The binder covers an exposed β-strand and its flanking loops on the CULT domain of zebrafish (Danio rerio) cereblon. This surface offers backbone groups for strand pairing, small hydrophobic side chains along the strand, and aromatic rings in the loops.

Target sequence: CTSLCCKQCQDTEITSKNEIFSLSLYGPMAAYVNPHGYVHETLTVYKASNLNLIGRPSTLHSWFPGYAWTIAQCRTCSSHMGWKFSAVKKDLSPPRFWGLTRSALLPTI

Starting sequence of the 65-residue minibinder: MMEFHFYPPLRSTAEEVRERFRRAPGVSLRSLEPLEDAQGRPYWHIIFVAPPGSEAARRILRQFR

Folding the sequences together gives this model.
Amino acid sequence: CTSLCCKQCQDTEITSKNEIFSLSLYGPMAAYVNPHGYVHETLTVYKASNLNLIGRPSTLHSWFPGYAWTIAQCRTCSSHMGWKFSAVKKDLSPPRFWGLTRSALLPTI
Amino acid sequence: MMEFHFYPPLRSTAEEVRERFRRAPGVSLRSLEPLEDAQGRPYWHIIFVAPPGSEAARRILRQFR
């Protein structure tokens, strides 16, 4: 089974292990500290589904230079799942990806 | 090993964090670089490498909340 689902709902499929990719030399999972000091262990994936995007993309405090973030919530239960990252410059690859909070996914990876 | 990414607004904070990491067991600095926000104001991007769940790394980060 390759599915990664919303931990709160348990049945809502968000992504697949086949979508995981690495932006860092140490793998697809890294810790990112936000401006309030919270540490988010964040998994990067190429594609995700069953997510609602909240608000407009913003570059403010983006963890990935050149990418704007948009809050992503599970469409079933509205729990916070992470962010969609969209390139604001055309030369960036990938042009879009998702950063999903490790603690929001099942099974534990 | 895992990367930890921290984005302090002040250079003095970034330099203090760098010194703390130099002394911490099992933690190594990968990079420390200036960045600019959307308004052109500088802030800093620190990347360090430590084992997943490193208490040394988490203790340092807690001090700079």

Initially, the binder's first strand pairs with the target through backbone hydrogen bonds from Glu3 and His5 to target Ala31 and Val33. Target Tyr26 lies near one end of this pairing, and target Trp63 meets binder Tyr7 at the other. All structures and outcomes here are computed predictions rather than measurements, and real binding may differ. Each variant is compared with the baseline, the best design up to that point.

## Variant 1: positions 45 and 61

With His45Arg and Leu61Ile, computed binding goes up sharply, and both are carried forward. In the binder's second helix, Ile61 rests against target Val33 as leucine did, while position 45 in the third strand has no stable target contact before or after. Binder Phe4 now reaches target Val39, although Met1 leaves target Tyr26 and Arg58 loses its salt bridge to target Glu41. Better hydrophobic packing may outweigh these losses, but the two substitutions cannot be judged separately.

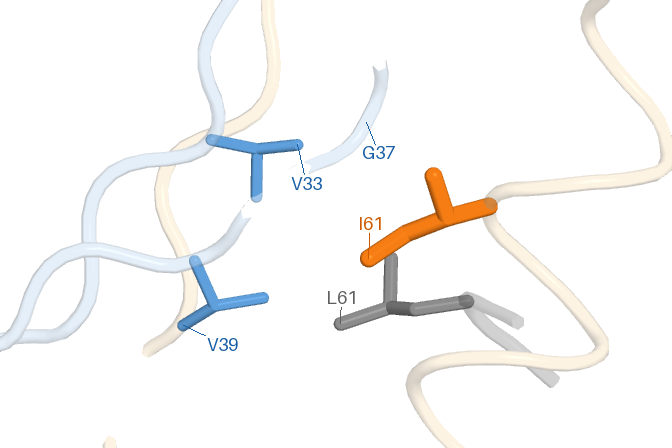
Leu61Ile beside target Val33, Gly37 and Val39, with the old side chain in gray, the new one in orange and target residues in blue. Here and below, any dashes link polar atoms that lie close in one sampled model; the text follows the consensus of the predictions, so the two can differ.

## Variant 2: positions 6, 51 and 65

Phe6Met, Pro51Glu and Arg65Gln together improve the modelled interface and join the baseline. Met6 keeps the first strand's contact with target Val33, and loop position 51 stays off the interface. At the binder's C-terminus, where arginine had no lasting partner, Gln65 hydrogen-bonds to the backbone of target Gly37. This is the visible gain, though it need not be the cause.

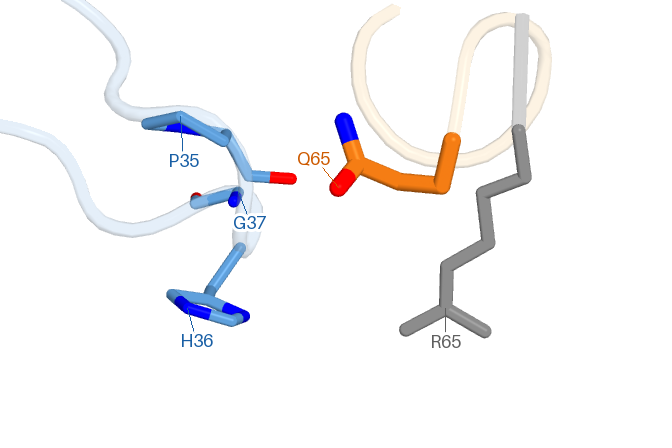
Arg65Gln with target Pro35, His36 and Gly37.

## Variant 3: positions 3 and 9

The variant carrying Glu3Tyr and Pro9Ile is predicted to bind far better and becomes the baseline. Binder position 3 retains its backbone bond to target Ala31 and its contact with target Tyr26, but now presents an aromatic ring, plausibly a better packing partner for tyrosine than a carboxylate. Loop position 9 makes no consistent contact in either form, although replacing proline could act through the backbone.

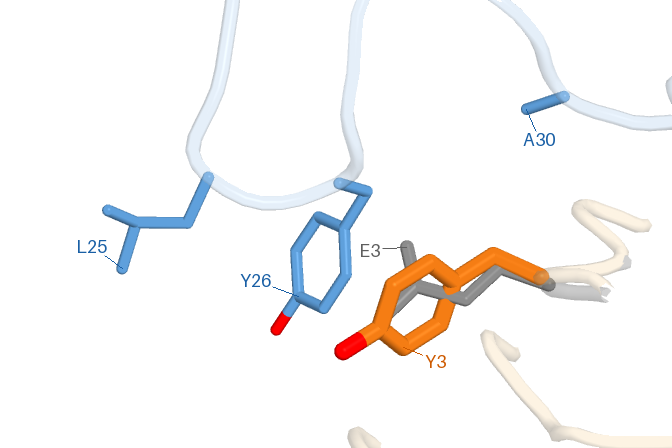
Glu3Tyr with target Leu25, Tyr26 and Ala30.

## Variant 4: positions 4, 43 and 47

Combining Phe4Leu, Tyr43Leu and Ile47Leu is predicted to be severely damaging, so the baseline stands. Binder Leu4 still touches target Ala31 but no longer reaches Val39. In the third strand, Leu43 loses a marginal contact with target Pro65, while Leu47 stays against target Tyr26. Reduced aromatic packing may contribute to the decline, which new contacts elsewhere with target Thr59, Pro65 and Glu41 do not prevent.

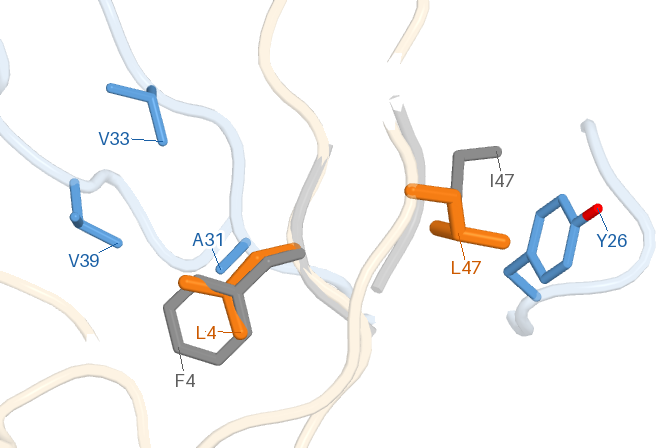
Phe4Leu and Ile47Leu with target Tyr26, Ala31, Val33 and Val39.

## Variant 5: positions 2 and 7

Met2Trp and Tyr7Ile send computed binding steeply down, and neither is kept. Binder Trp2 preserves methionine's contacts with target Ala30, Ala31 and Glu41 and adds Met29 and Arg102. Ile7, however, only grazes target Ser62 and Trp63, whereas tyrosine lay against Trp63 and hydrogen-bonded to its backbone. Either the lost ring at position 7 or the added bulk at position 2 could be responsible.

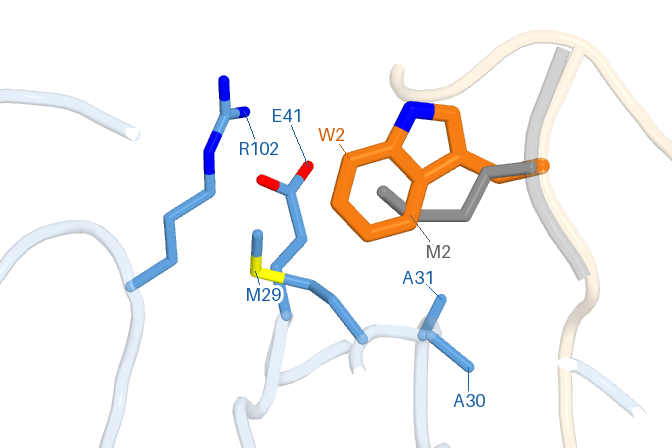
Met2Trp among target Met29, Ala30, Ala31, Glu41 and Arg102.

## Variant 6: positions 5 and 61

With His5Leu and Ile61His, the design is predicted to bind far worse and is set aside. It cannot be placed reliably on the target, so its contacts are unknown. In the baseline, His5 pairs with the target strand and lies against Tyr32, while Ile61 covers target Val33 and Gly37. A polar imidazole at position 61 may suit that nonpolar patch poorly.

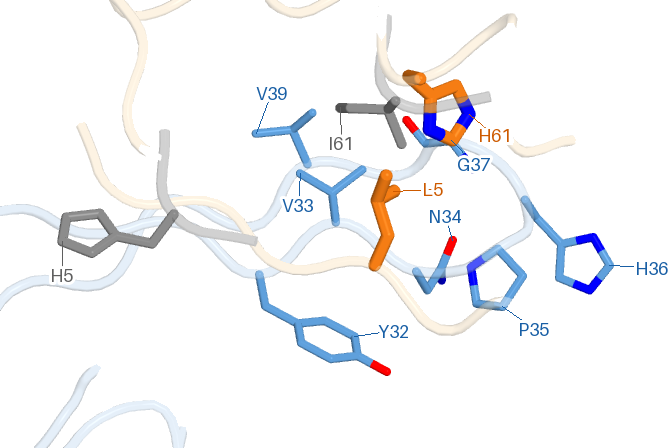
Ile61His and His5Leu with target Tyr32 through Gly37, and Val39.

## Variant 7: positions 5, 7 and 47

The modelled interface deteriorates greatly under His5Val, Tyr7Val and Ile47Thr, which are discarded. Binder Val5 touches target Val33 but lacks histidine's backbone bonds, Val7 loses target Trp63, and Thr47 remains on target Tyr26. The binder shifts, with Met1 replacing Met2 against target Ala31 and Glu41. This suggests that the substituted residues collectively help hold the strand in register.

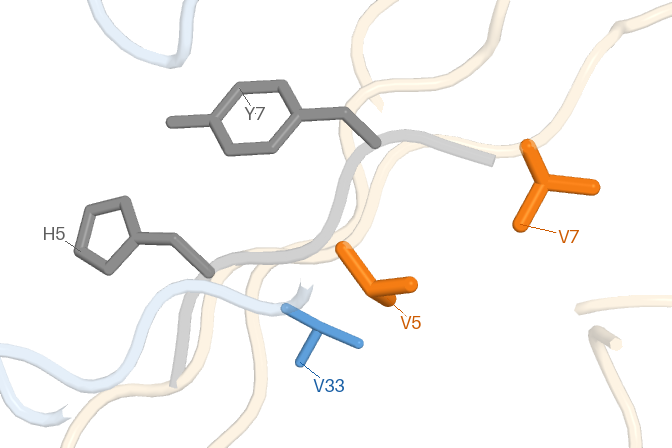
His5Val and Tyr7Val near target Val33, with the old binder laid onto the new pose.

## Variant 8: positions 5 and 65

His5Arg with Gln65Val lowers computed binding substantially, leaving the baseline unchanged. Binder Arg5 maintains the strand pairing and the contact with target Tyr32, and adds a hydrogen bond to target Ser24. Val65, lacking a polar side chain, exchanges the bond to target Gly37 for contact with His36, and binder Ile47 leaves target Tyr26. These mixed changes do not readily explain so large a decline.

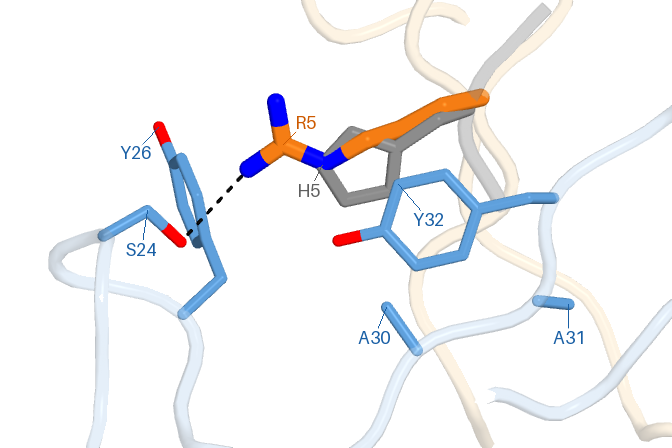
His5Arg with target Ser24, Tyr26, Ala30, Ala31 and Tyr32.

## Variant 9: positions 7, 35 and 51

Tyr7Phe, Leu35Ala and Glu51Pro are predicted to be tolerated, but bring no clear gain and are not adopted. Binder Phe7 stays against target Trp63, losing the hydrogen bond along with the hydroxyl. In the second strand, Ala35 no longer reaches target Pro65, and position 51 remains uninvolved. Binder Arg45 may compensate, since it now contacts Pro65 and bonds to the Trp63 backbone.

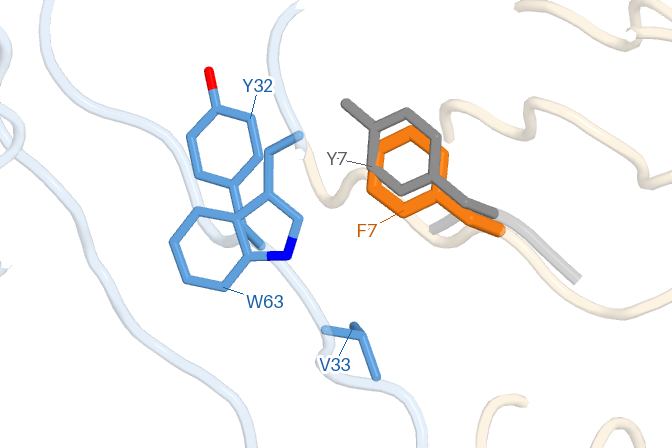
Tyr7Phe with target Tyr32, Val33 and Trp63.

## Variant 10: positions 3 and 31

After Tyr3Glu and Ser31Asp, computed binding drops heavily, and the pair is rejected. Binder Glu3 retains target Tyr26 and Ala31 and hydrogen-bonds to Ser24, while Asp31 in the second strand loses serine's faint contact with Tyr26. Binder Ile47 also leaves Tyr26, and Tyr7 moves from target Trp63 to Val33 and Asn34. The new polar bonds appear to be a poor exchange for packing around the two target rings.

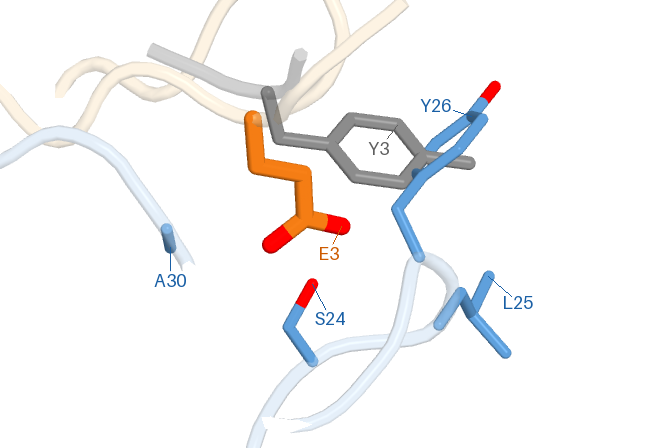
Tyr3Glu with target Ser24, Leu25, Tyr26 and Ala30.

## Variant 11: positions 3 and 7

Pairing Tyr3Glu with Tyr7Phe is predicted to be highly damaging, and the baseline is retained. Binder Phe7 holds target Trp63 without the hydrogen bond, Glu3 lies against target Ser24 and Tyr26, and binder Val49 replaces Ile47 on Tyr26. Because Tyr7Phe is tolerated in variant 9, losing the ring at position 3 is the likelier cause, consistent with variants 3 and 10.

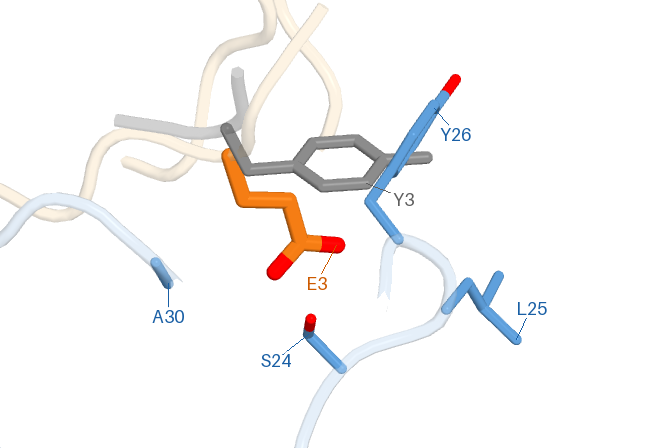
Tyr3Glu beside target Ser24, Leu25, Tyr26 and Ala30.

## Variant 12: positions 2 and 61

Met2Trp and Ile61Leu yield a much poorer modelled interface and are not kept. Binder Trp2 again extends to target Met29 and Arg102. Leu61 touches target Val33 but not Gly37, and binder Gln65 loses its bond to Gly37, although His5 gains bonds to target Ser24 and Ala31. Tryptophan now accompanies a decline with Tyr7 intact, which suggests that its bulk is unhelpful, though the helix substitution may also contribute.

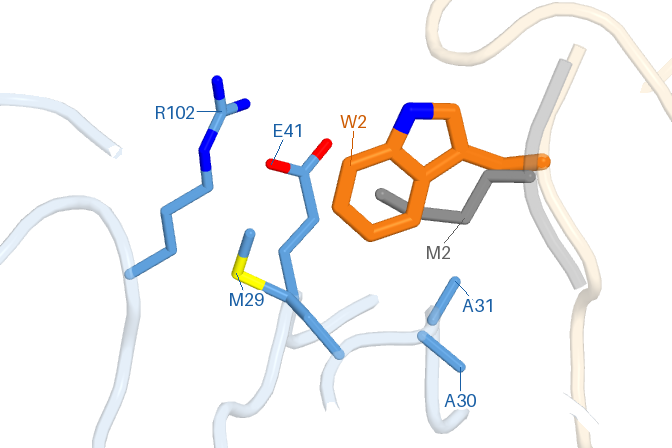
Met2Trp with target Met29, Ala30, Ala31, Glu41 and Arg102.

## Variant 13: positions 2 and 5

Computed binding goes down slightly with Met2Glu and His5Leu, so the baseline stays. The binder slides along the target: Met1 occupies the former site of Met2, and Glu2 takes over Tyr3's contacts with target Tyr26 and Ala31. Leu5 touches target Val33 without histidine's backbone bonds. Refilling the methionine site may soften the loss, so this says little about glutamate in the original register.

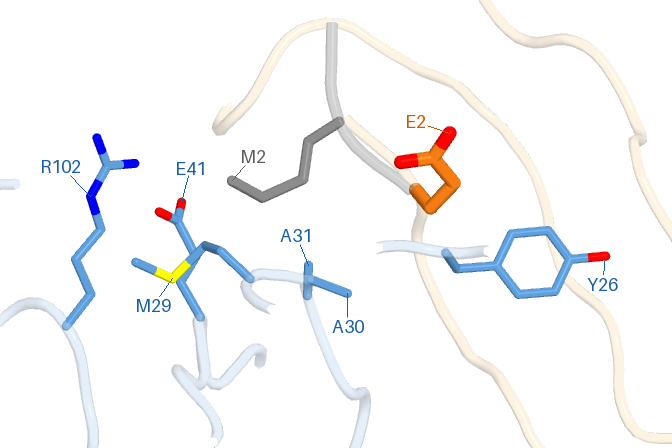
Met2Glu with target Tyr26, Met29, Ala30, Ala31, Glu41 and Arg102.

## Variant 14: positions 2 and 3

A binder bearing Met2Tyr and Tyr3Asp is predicted to bind much worse and is dropped. The partners are unchanged: Tyr2 meets target Ala30, Ala31 and Glu41, and Asp3 keeps target Tyr26 and the backbone bond to Ala31. The cause presumably lies in side-chain chemistry, since a ring at position 2 and a carboxylate at position 3 each accompany earlier declines.

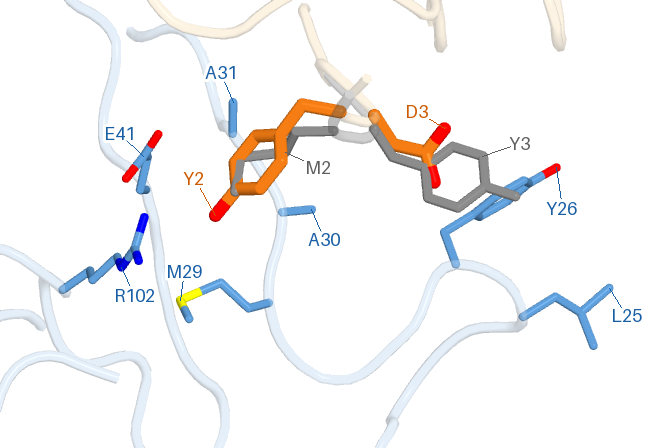
Met2Tyr and Tyr3Asp with target residues including Tyr26, Ala30, Ala31 and Glu41.

## Variant 15: positions 4 and 61

Phe4Val and Ile61Gly cause a large fall in computed binding and are discarded. No reliable arrangement of the complex emerges. In the baseline, these binder residues together cover target Ala31, Val33, Gly37 and Val39. Shrinking both probably removes much of that cover, and glycine may also destabilize the binder's helix.

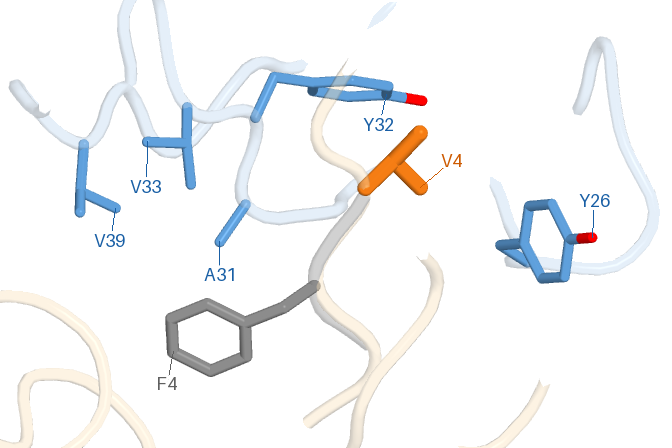
Phe4Val with target Tyr26, Ala31, Tyr32, Val33 and Val39.

## Variant 16: positions 7 and 65

Tyr7Phe and Gln65Arg leave computed binding essentially unchanged, and the baseline is kept. Binder Phe7 still lies against target Trp63, but the hydrogen bonds from positions 7 and 65 to the backbones of target Trp63 and Gly37 disappear. Both bonds therefore seem dispensable, which cautions against crediting Gln65 for the gain in variant 2.

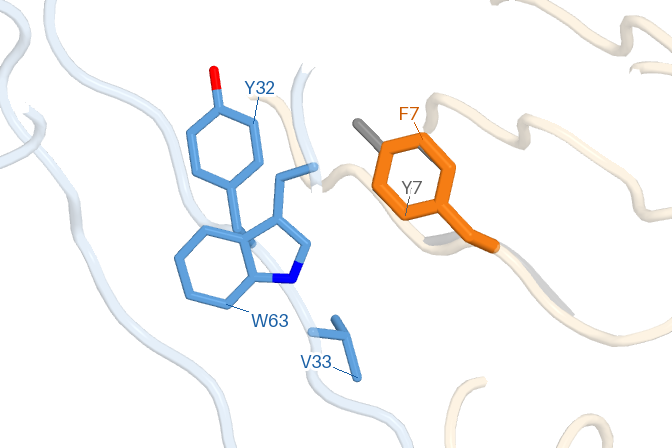
Tyr7Phe beside target Tyr32, Val33 and Trp63.

## Variant 17: positions 4, 5 and 6

With Phe4Val, His5Val and Met6Thr, the modelled interface deteriorates slightly, and none is adopted. Binder Val4 keeps target Ala31 but loses Val39, Val5 preserves the pairing and the contact with target Tyr32, and Thr6 only brushes target Val33 and Trp63. Binder Tyr7 moves from Trp63 to Val33 and Asn34, and Ile61 leaves target Gly37. The preference of β-branched residues for strands may offset some lost packing. Evidently, valine at position 4 or 5 need not bring the large declines of variants 15 and 7.

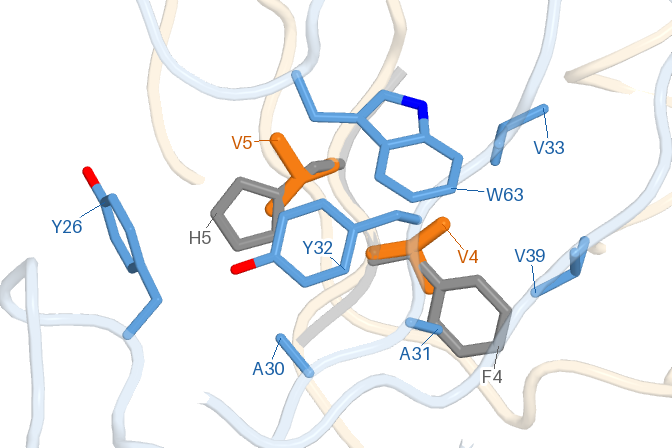
His5Val and Phe4Val with target residues including Ala31, Tyr32, Val33 and Val39.

## Variant 18: positions 6 and 10

Met6Phe with Leu10Met is predicted to be strongly damaging, and the baseline holds. The binder's placement becomes too uncertain to assign contacts. Previously, Met6 rested on target Val33 and loop residue Leu10 had no regular partner. Since the starting design accommodates Phe6, a simple clash is not a sufficient explanation, and the cause remains unresolved.

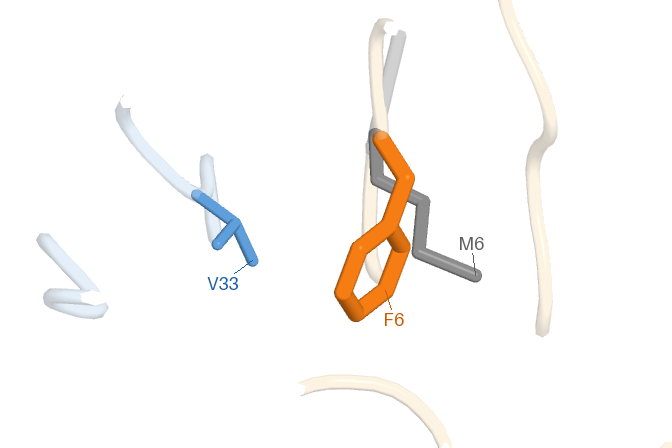
Met6Phe with target Val33.

## The resulting design and the target's preferences

The best design is variant 3, which carries Glu3Tyr, Phe6Met, Pro9Ile, His45Arg, Pro51Glu, Leu61Ile and Arg65Gln. It is predicted to bind far better than the starting design, with a confidently modelled interface.

Final sequence: MMYFHMYPILRSTAEEVRERFRRAPGVSLRSLEPLEDAQGRPYWRIIFVAEPGSEAARRIIRQFQ

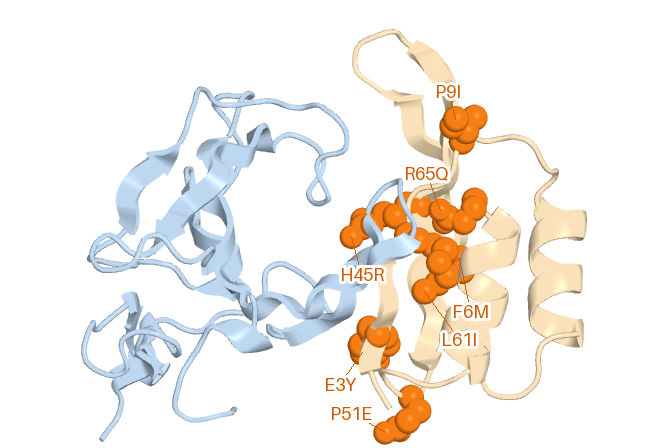
The final complex, with the target in pale blue, the binder in pale orange and side chains that differ from the start as orange spheres.

Because every variant combines substitutions, preferences at single positions remain inferences. The predictions favor a binder strand held in register by backbone bonds from positions 3 and 5 to target Ala31 and Val33. The best-supported side-chain choices are aromatic: tyrosine at position 3 against target Tyr26, and tyrosine or phenylalanine at position 7 against target Trp63.

Around these, the predictions favor flexible methionine at position 2 over target Ala30, Ala31 and Glu41, phenylalanine at 4 reaching target Val39, and methionine at 6 and isoleucine at 61 on target Val33. Histidine suits position 5 beside target Tyr32, although other residues can maintain the pairing. Binder Ile47 adds nonpolar cover on Tyr26, while the contacts of Leu35 and Gln65 appear less important. The predictions disfavor acidic residues at position 3, bulky rings at 2, aliphatic replacements at 7, and shrinking positions 4 and 61 together. On this modelled surface, extra contacts or hydrogen bonds are no dependable substitute for well-matched packing around the paired strand.